# Mutating a minibinder against a halobacterial cupin

The target was a Cupin 2 barrel domain protein from Halobacteria.

Target sequence: MTHVPRAELLQQLDGADSDSARVVDTESMTVGLKRYREGPANEKGLREHTDDELYYILDGSGTIAVGDAVHSVAPGDVLYVEKGTSHDVQEVDEALTVLKVLAE

Starting binder sequence: SFEDELKKIKEELKKNGLSDSDISAIMATLRFIASQFMEDNGIKDLDELSDEFLATLQTIASKLMEIAQKRKQ

The two are predicted to dock like this:
Amino acid sequence: MTHVPRAELLQQLDGADSDSARVVDTESMTVGLKRYREGPANEKGLREHTDDELYYILDGSGTIAVGDAVHSVAPGDVLYVEKGTSHDVQEVDEALTVLKVLAE
Amino acid sequence: SFEDELKKIKEELKKNGLSDSDISAIMATLRFIASQFMEDNGIKDLDELSDEFLATLQTIASKLMEIAQKRKQ
Repeated sequence: MTHVPRAELLQQLDGADSDSARVVDTESMTVGLKRYREGPANEKGLREHTDDELYYILDGSGTIAVGDAVHSVAPGDVLYVEKGTSHDVQEVDEALTVLKVLAE
Repeated sequence: SFEDELKKIKEELKKNGLSDSDISAIMATLRFIASQFMEDNGIKDLDELSDEFLATLQTIASKLMEIAQKRKQ
């Protein structure tokens, strides 16, 4: 079993010079962290993913559009986005850190 | 209890034919989520986690199983 404290995962994000860090990788799924910085999200150029995604909000707050619905999100929230459904992080009020599960 | 619930989830994943590596990844994800939830809410005993939260973990596990199964097809 792997246990990595949140602070260490955030350090991995900073050390990698990217907004994502990989936690677990299998043939079928990737579990990683993604950070969305404060401010208005880029609503253009967002593409449909080819795979299902699950998001668990670790920290921060904001709004995420899934299809035609807009959801306010906070720590502890879970979103599941089926393959073929558009989604967009619209507004980040406090920098979001999410656990993201997908196939990559 | 938390450990009993995770054991039930693990057995269900095995019944659905998931690989050992996928099962391990799902179980690690559930434990990570639980530890973060406990930290955020000041919970120090895993057995103080509510039935509602345990049901949420079960829902997450089911979705992660679906992800793993779709990828193998």

All structures and binding outcomes below were predicted from models of the target–binder complex, and none was measured.

## Candidate 1: K70R

K70R was predicted to be neutral. In the binder's third helix, Lys70 lay against target Asp52 and formed a salt bridge with it, and arginine did the same. Either long, positive side chain appeared to serve, and the starting design remained the baseline.

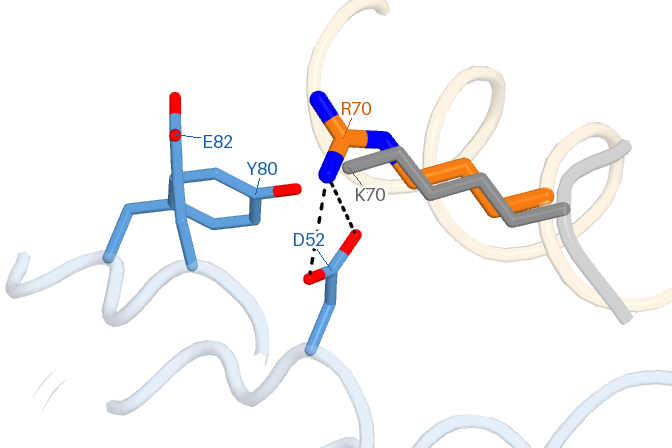
K70R beside target Asp52, Tyr80 and Glu82, with the old side chain in gray, the new one in orange and target residues in blue. Here and below, any dashes link polar atoms that lie close in one sampled model; some don't hold up in repeat predictions, and the text doesn't count them.

## Candidate 2: S35D

Computed binding went up with S35D. Ser35, in the binder's second helix, had grazed target His3, whereas the aspartate grazed Arg6. Binder Glu39 now packed against that arginine and took over the salt bridge from binder Asp40. Extra negative charge near Arg6 may have helped, although Asp35 itself made little contact. This candidate became the baseline.

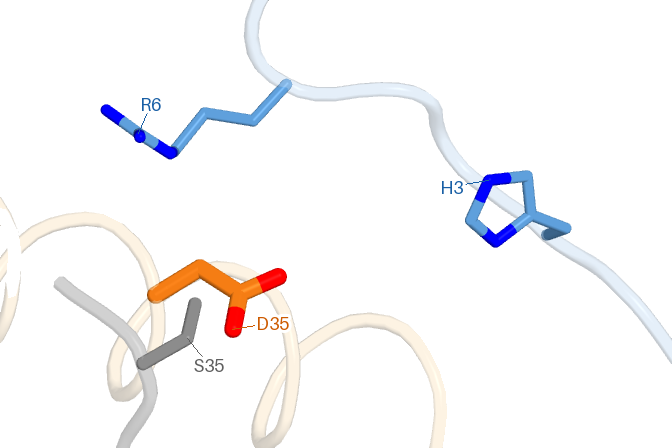
S35D with target His3 and Arg6.

## Candidate 3: Q36N

Q36N left computed binding essentially unchanged. Like glutamine, the shorter asparagine in the second helix hydrogen-bonded to target Arg6 and rested against Arg6 and Leu58. Binder Asp40 regained its salt bridge to the arginine, while binder Glu39 lost its packing there. Either amide seemed adequate, and Gln36 was retained.

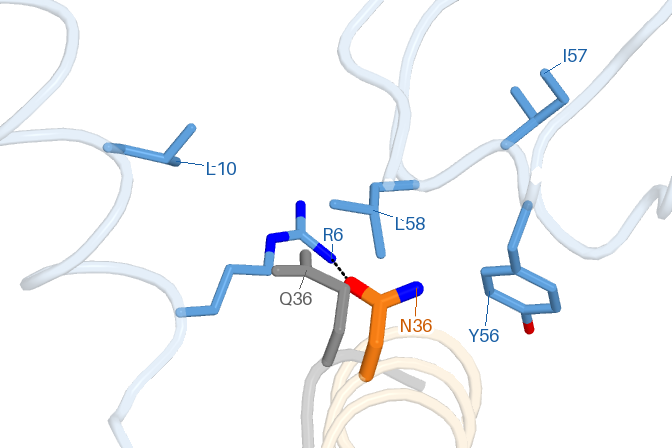
Q36N with target Arg6, Leu10, Tyr56, Ile57 and Leu58.

## Candidate 4: I33S/L64F

I33S/L64F was predicted to be strongly deleterious, and the complex could not be modeled reliably. In the baseline, binder Ile33 had packed against target Tyr56 and Leu99, and binder Leu64 against Leu54 and Val101. Serine may have left a polar gap, or phenylalanine may have crowded its neighbors, but the pair did not separate these possibilities. Both mutations were discarded.

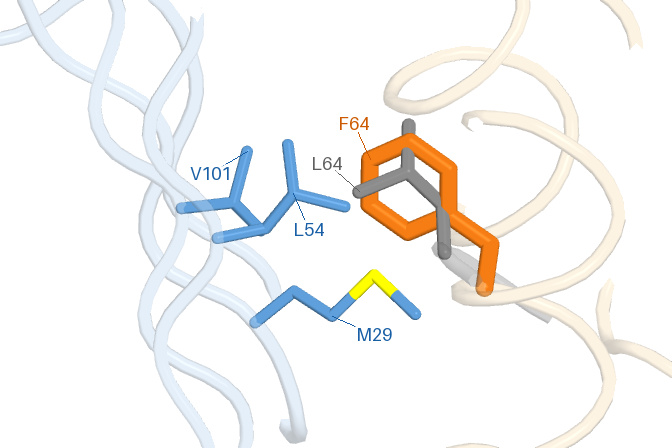
L64F with target Met29, Leu54 and Val101.

## Candidate 5: I67M

I67M was predicted to be beneficial. From the third helix, Ile67 had contacted target Met29, Tyr80 and Ala103. Methionine kept Tyr80 and Ala103 and also reached Asp52, Glu53, Leu54 and Val101, while binder Leu64 picked up Met29. The longer, flexible chain probably followed this surface better than branched isoleucine could. Met67 entered the baseline.

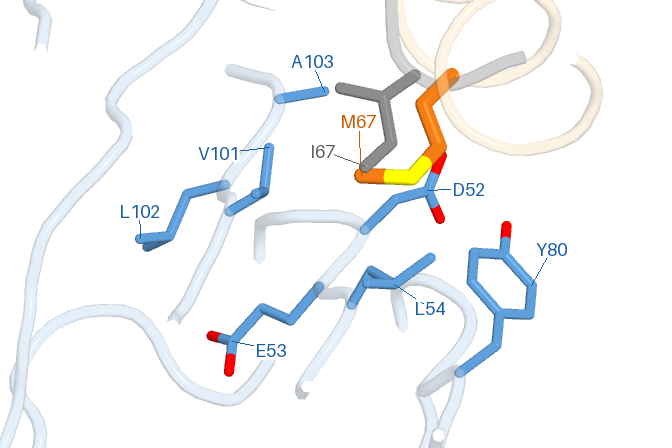
I67M with target Asp52, Glu53, Leu54, Tyr80, Val101, Leu102 and Ala103.

## Candidate 6: F32L/M67E

With F32L/M67E, computed binding fell sharply and no dependable binding arrangement emerged. Phe32, in the binder's second helix, had lain against target Arg6, Leu9, Leu33, Leu58 and Leu99, a patch that leucine would fill less fully. Glutamate in place of binder Met67 would bring negative charge to a largely nonpolar site beside target Asp52 and Glu53. Either could have contributed, and the baseline stood.

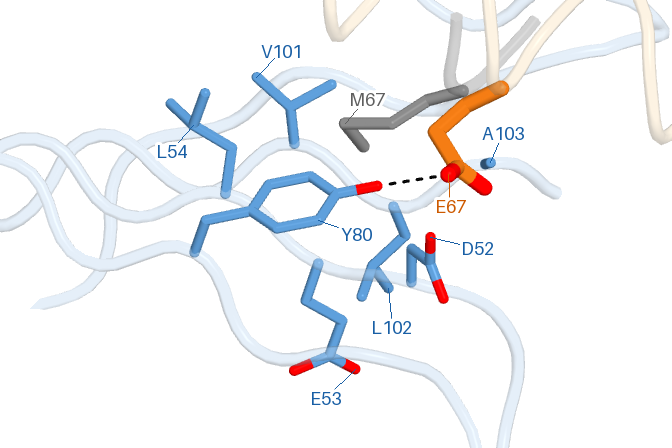
M67E with target Asp52, Glu53, Leu54, Tyr80, Val101, Leu102 and Ala103.

## Candidate 7: F32D/D35E

The prediction for F32D/D35E was strongly deleterious, with no trustworthy model of the complex. Replacing binder Phe32 with aspartate would put a charge among the target's leucines, where shedding water is costly. That seemed a likelier cause than lengthening binder Asp35, which only skimmed target Arg6, but neither mutation was tested alone. Neither was kept.

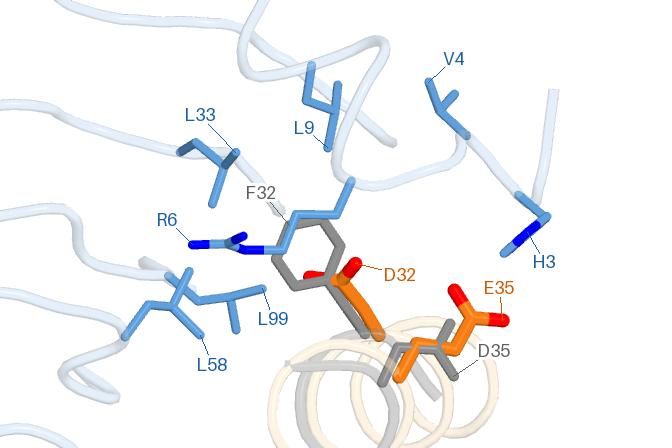
F32D/D35E with target His3, Val4, Arg6, Leu9, Leu33, Leu58 and Leu99.

## Candidate 8: S21N

S21N proved neutral in the prediction. Serine and asparagine both rested against target Thr26 from the near end of the binder's second helix. Exchanging one small polar group for another apparently mattered little beside this target loop, so Ser21 stayed.

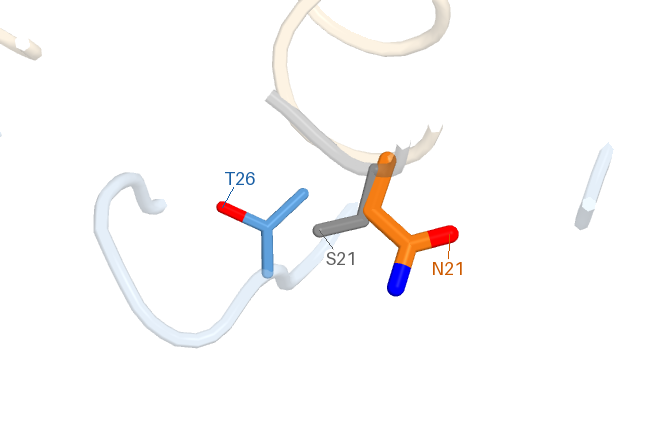
S21N with target Thr26.

## Candidate 9: F32A

Computed binding went down with F32A. Where the binder's phenyl ring had covered target Arg6 and the surrounding leucines, alanine only brushed Leu99. Binder Arg31 gained contact with target His3, and binder Gln36 a hydrogen bond to the Leu58 backbone, but binder Glu39 and Lys63 lost packing against Arg6 and Leu54, respectively. The new contacts presumably could not make up for the vacated hydrophobic patch. Phe32 was retained.

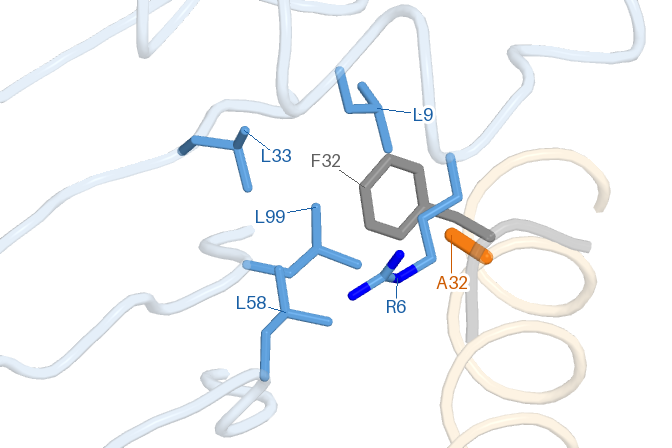
F32A with target Arg6, Leu9, Leu33, Leu58 and Leu99.

## Candidate 10: I33F

I33F sent computed binding steeply down and left the binder without a reliable placement. Ile33 had fitted against target Tyr56 and Leu99 from the second helix. Phenylalanine is also hydrophobic, so its bulk or shape was the probable difficulty. Together with the earlier serine-containing pair, this suggested a site requiring a close fit. The baseline kept isoleucine.

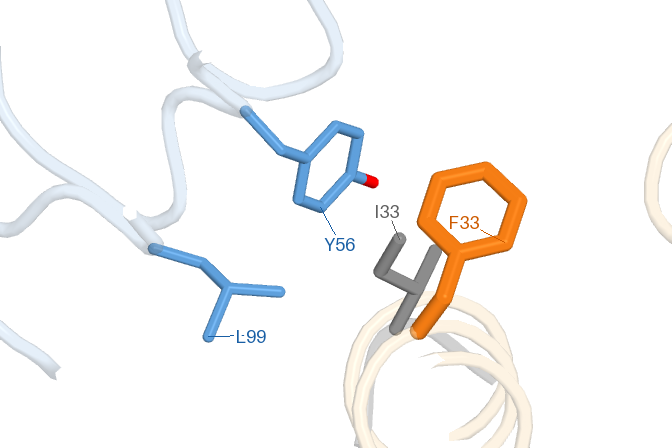
I33F with target Tyr56 and Leu99.

## Candidate 11: L64I

L64I made no appreciable difference to computed binding. In the third helix, isoleucine preserved leucine's contacts with target Met29 and Val101 but lost Leu54, while binder Asp35 settled against target Arg6. The site seemed to tolerate either aliphatic isomer, and Leu64 remained.

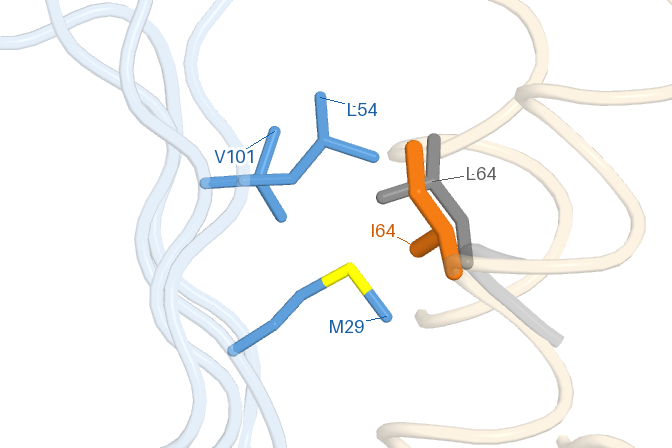
L64I with target Met29, Leu54 and Val101.

## Candidate 12: D22N/A28L

The second-helix pair D22N/A28L was predicted to be beneficial. Binder Asn22 kept the aspartate's hydrogen bonds to target Thr26 and Ser28 and its contact with Met29, and added a hydrogen bond to Glu27. Binder Ala28 had scarcely reached target Val24, whereas leucine packed against Val23. Elsewhere, binder Ser19 hydrogen-bonded to Glu27, Phe32 reached Leu10 and Asp35 packed against Arg6, although Ala25 drew back from Val24.

Removing a negative charge beside target Glu27 and adding nonpolar contact were both plausible gains, but their shares were unresolved. The pair joined the baseline.

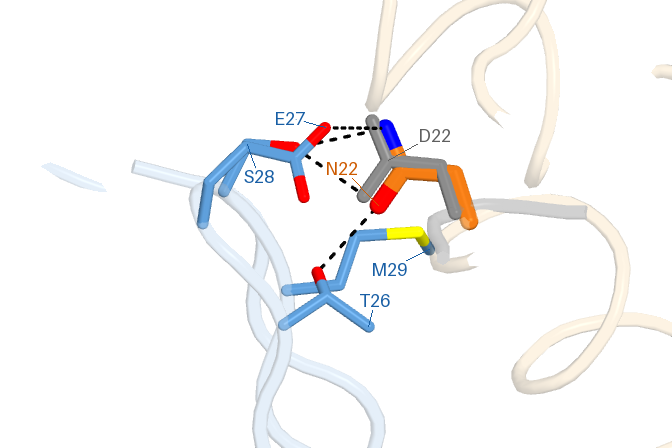
D22N with target Thr26, Glu27, Ser28 and Met29.

## Candidate 13: E39Y

A neutral outcome was predicted for E39Y. Tyrosine in the second helix still lay against target Arg6 but could not form glutamate's salt bridge. Binder Asp35 formed one instead, which may have offset the loss. Glu39 stayed in the baseline.

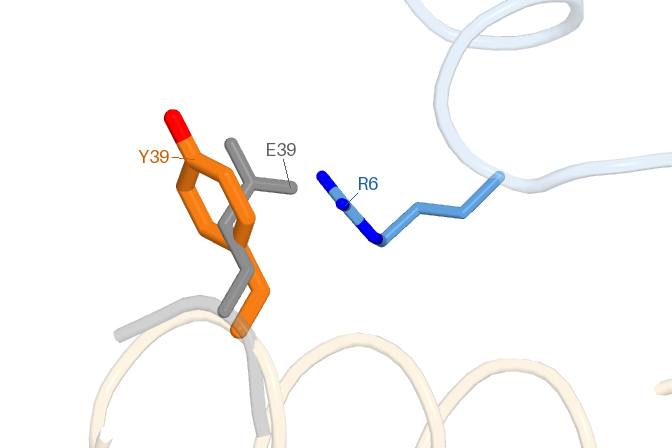
E39Y with target Arg6.

## Candidate 14: S19P/A25G

Computed binding dropped heavily with S19P/A25G. In the binder loop before the second helix, proline lost serine's hydrogen bond to target Glu27. Within that helix, Ala25 had lightly touched target Val24, Thr26 and Val31, and glycine only grazed Met29 and Val31. Binder Asn22 lost its hold on Thr26 and Met29, and Phe32 lost Leu10. New contacts from binder Ser21, Phe32 and Met67 to target Ser28, Val23 and Leu102, respectively, did not compensate.

Proline restricts the backbone and glycine tends to destabilize helices, so either might have disturbed this region. Both were dropped.

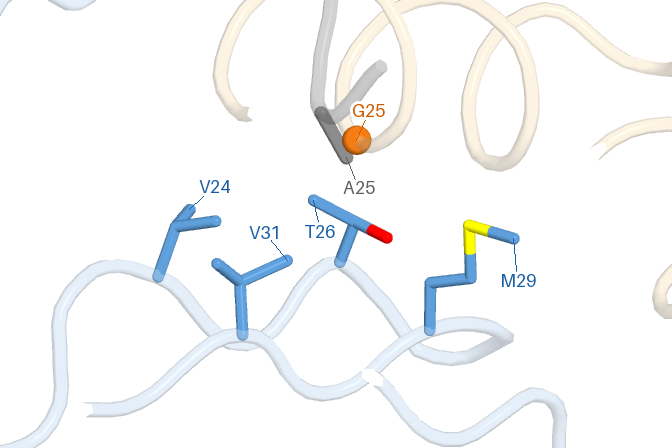
A25G with target Val24, Thr26, Met29 and Val31.

## Candidate 15: A68V

Computed binding held steady with A68V. Both side chains contacted target Met29 from the third helix. Binder Ala25 gained contact with that methionine as binder Leu64 lost it, so packing seemed to be redistributed without improving. Ala68 was retained.

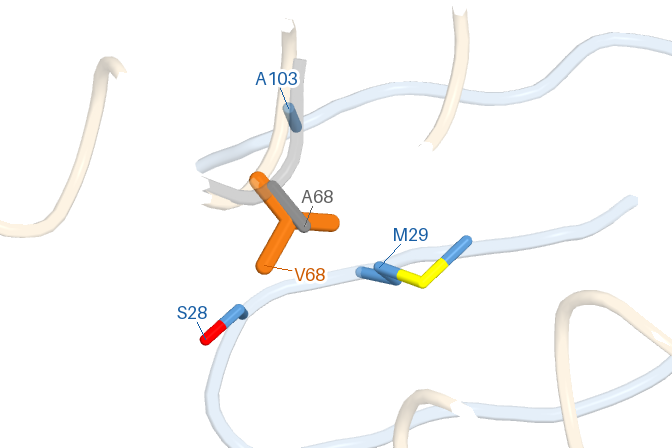
A68V with target Ser28, Met29 and Ala103.

## Candidate 16: T29V/R31Y

T29V/R31Y raised computed binding. In the second helix, Thr29 had only skimmed target Val31, Leu99 and Val101, whereas the similarly sized, nonpolar valine packed against Val31. Binder Arg31 had made no persistent contact, but tyrosine lay against target Val4. Binder Phe32 also reached Val4 and Asp35 formed a salt bridge with target Arg6, while Leu64 lost target Met29. Better coverage of the target's valines was a reasonable explanation, though neither mutation could be credited alone. Both were carried forward.

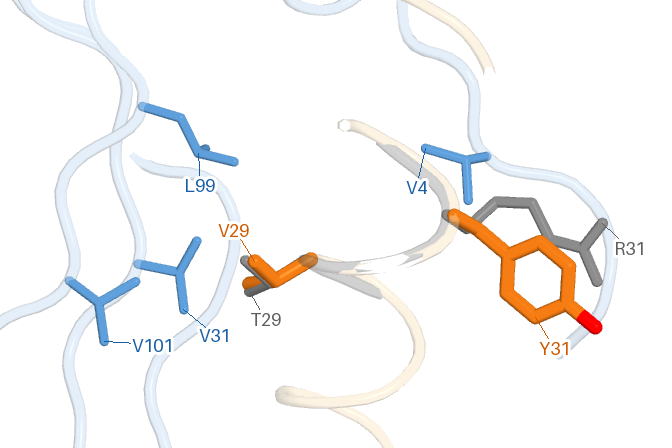
T29V/R31Y with target Val4, Val31, Leu99 and Val101.

## What the predictions favored

The best design overall was candidate 16, carrying D22N/A28L/T29V/R31Y/S35D/I67M. Its interface was modeled with confidence, and its predicted binding was far better than that of the starting design.

Final binder sequence: SFEDELKKIKEELKKNGLSDSNISAIMLVLYFIADQFMEDNGIKDLDELSDEFLATLQTIASKLMEMAQKRKQ

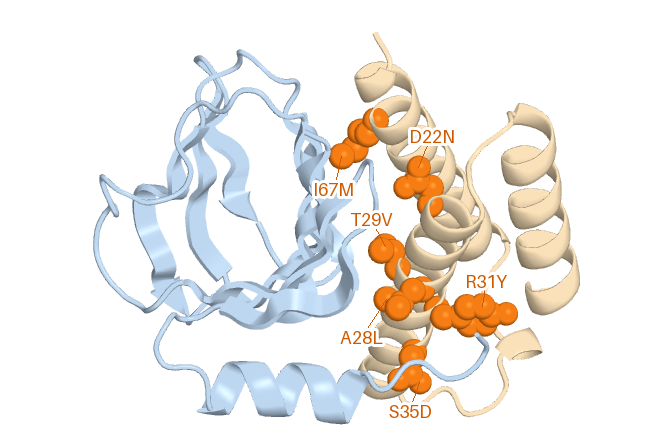
The final complex, with the target in pale blue, the binder in pale orange and side chains that differ from the start as orange spheres.

The predictions favored closely fitted hydrophobic side chains against the target's strands. In the binder's second helix, this meant an aromatic Phe32 over the leucine-rich patch and a compact Ile33 against target Tyr56 and Leu99. Binder Leu28, Val29 and Tyr31, each introduced in a paired mutation, extended the coverage to target Val23, Val31 and Val4. The third helix was best served by leucine or isoleucine at position 64 and flexible methionine at 67.

Around this core, the models favored complementary polar groups. Target Arg6 was met by an amide at binder position 36 and nearby acids, notably Asp35, while target Asp52 took lysine or arginine at position 70. The target loop from Thr26 to Ser28 accepted uncharged hydrogen-bonding partners such as binder Ser19 and Asn22.

The predictions argued against cutting Phe32 back to alanine or enlarging Ile33 to phenylalanine. Paired mutations also cautioned, less conclusively, against charged or polar groups at binder positions 32, 33 and 67, an aromatic ring at 64, and proline at 19 or glycine at 25.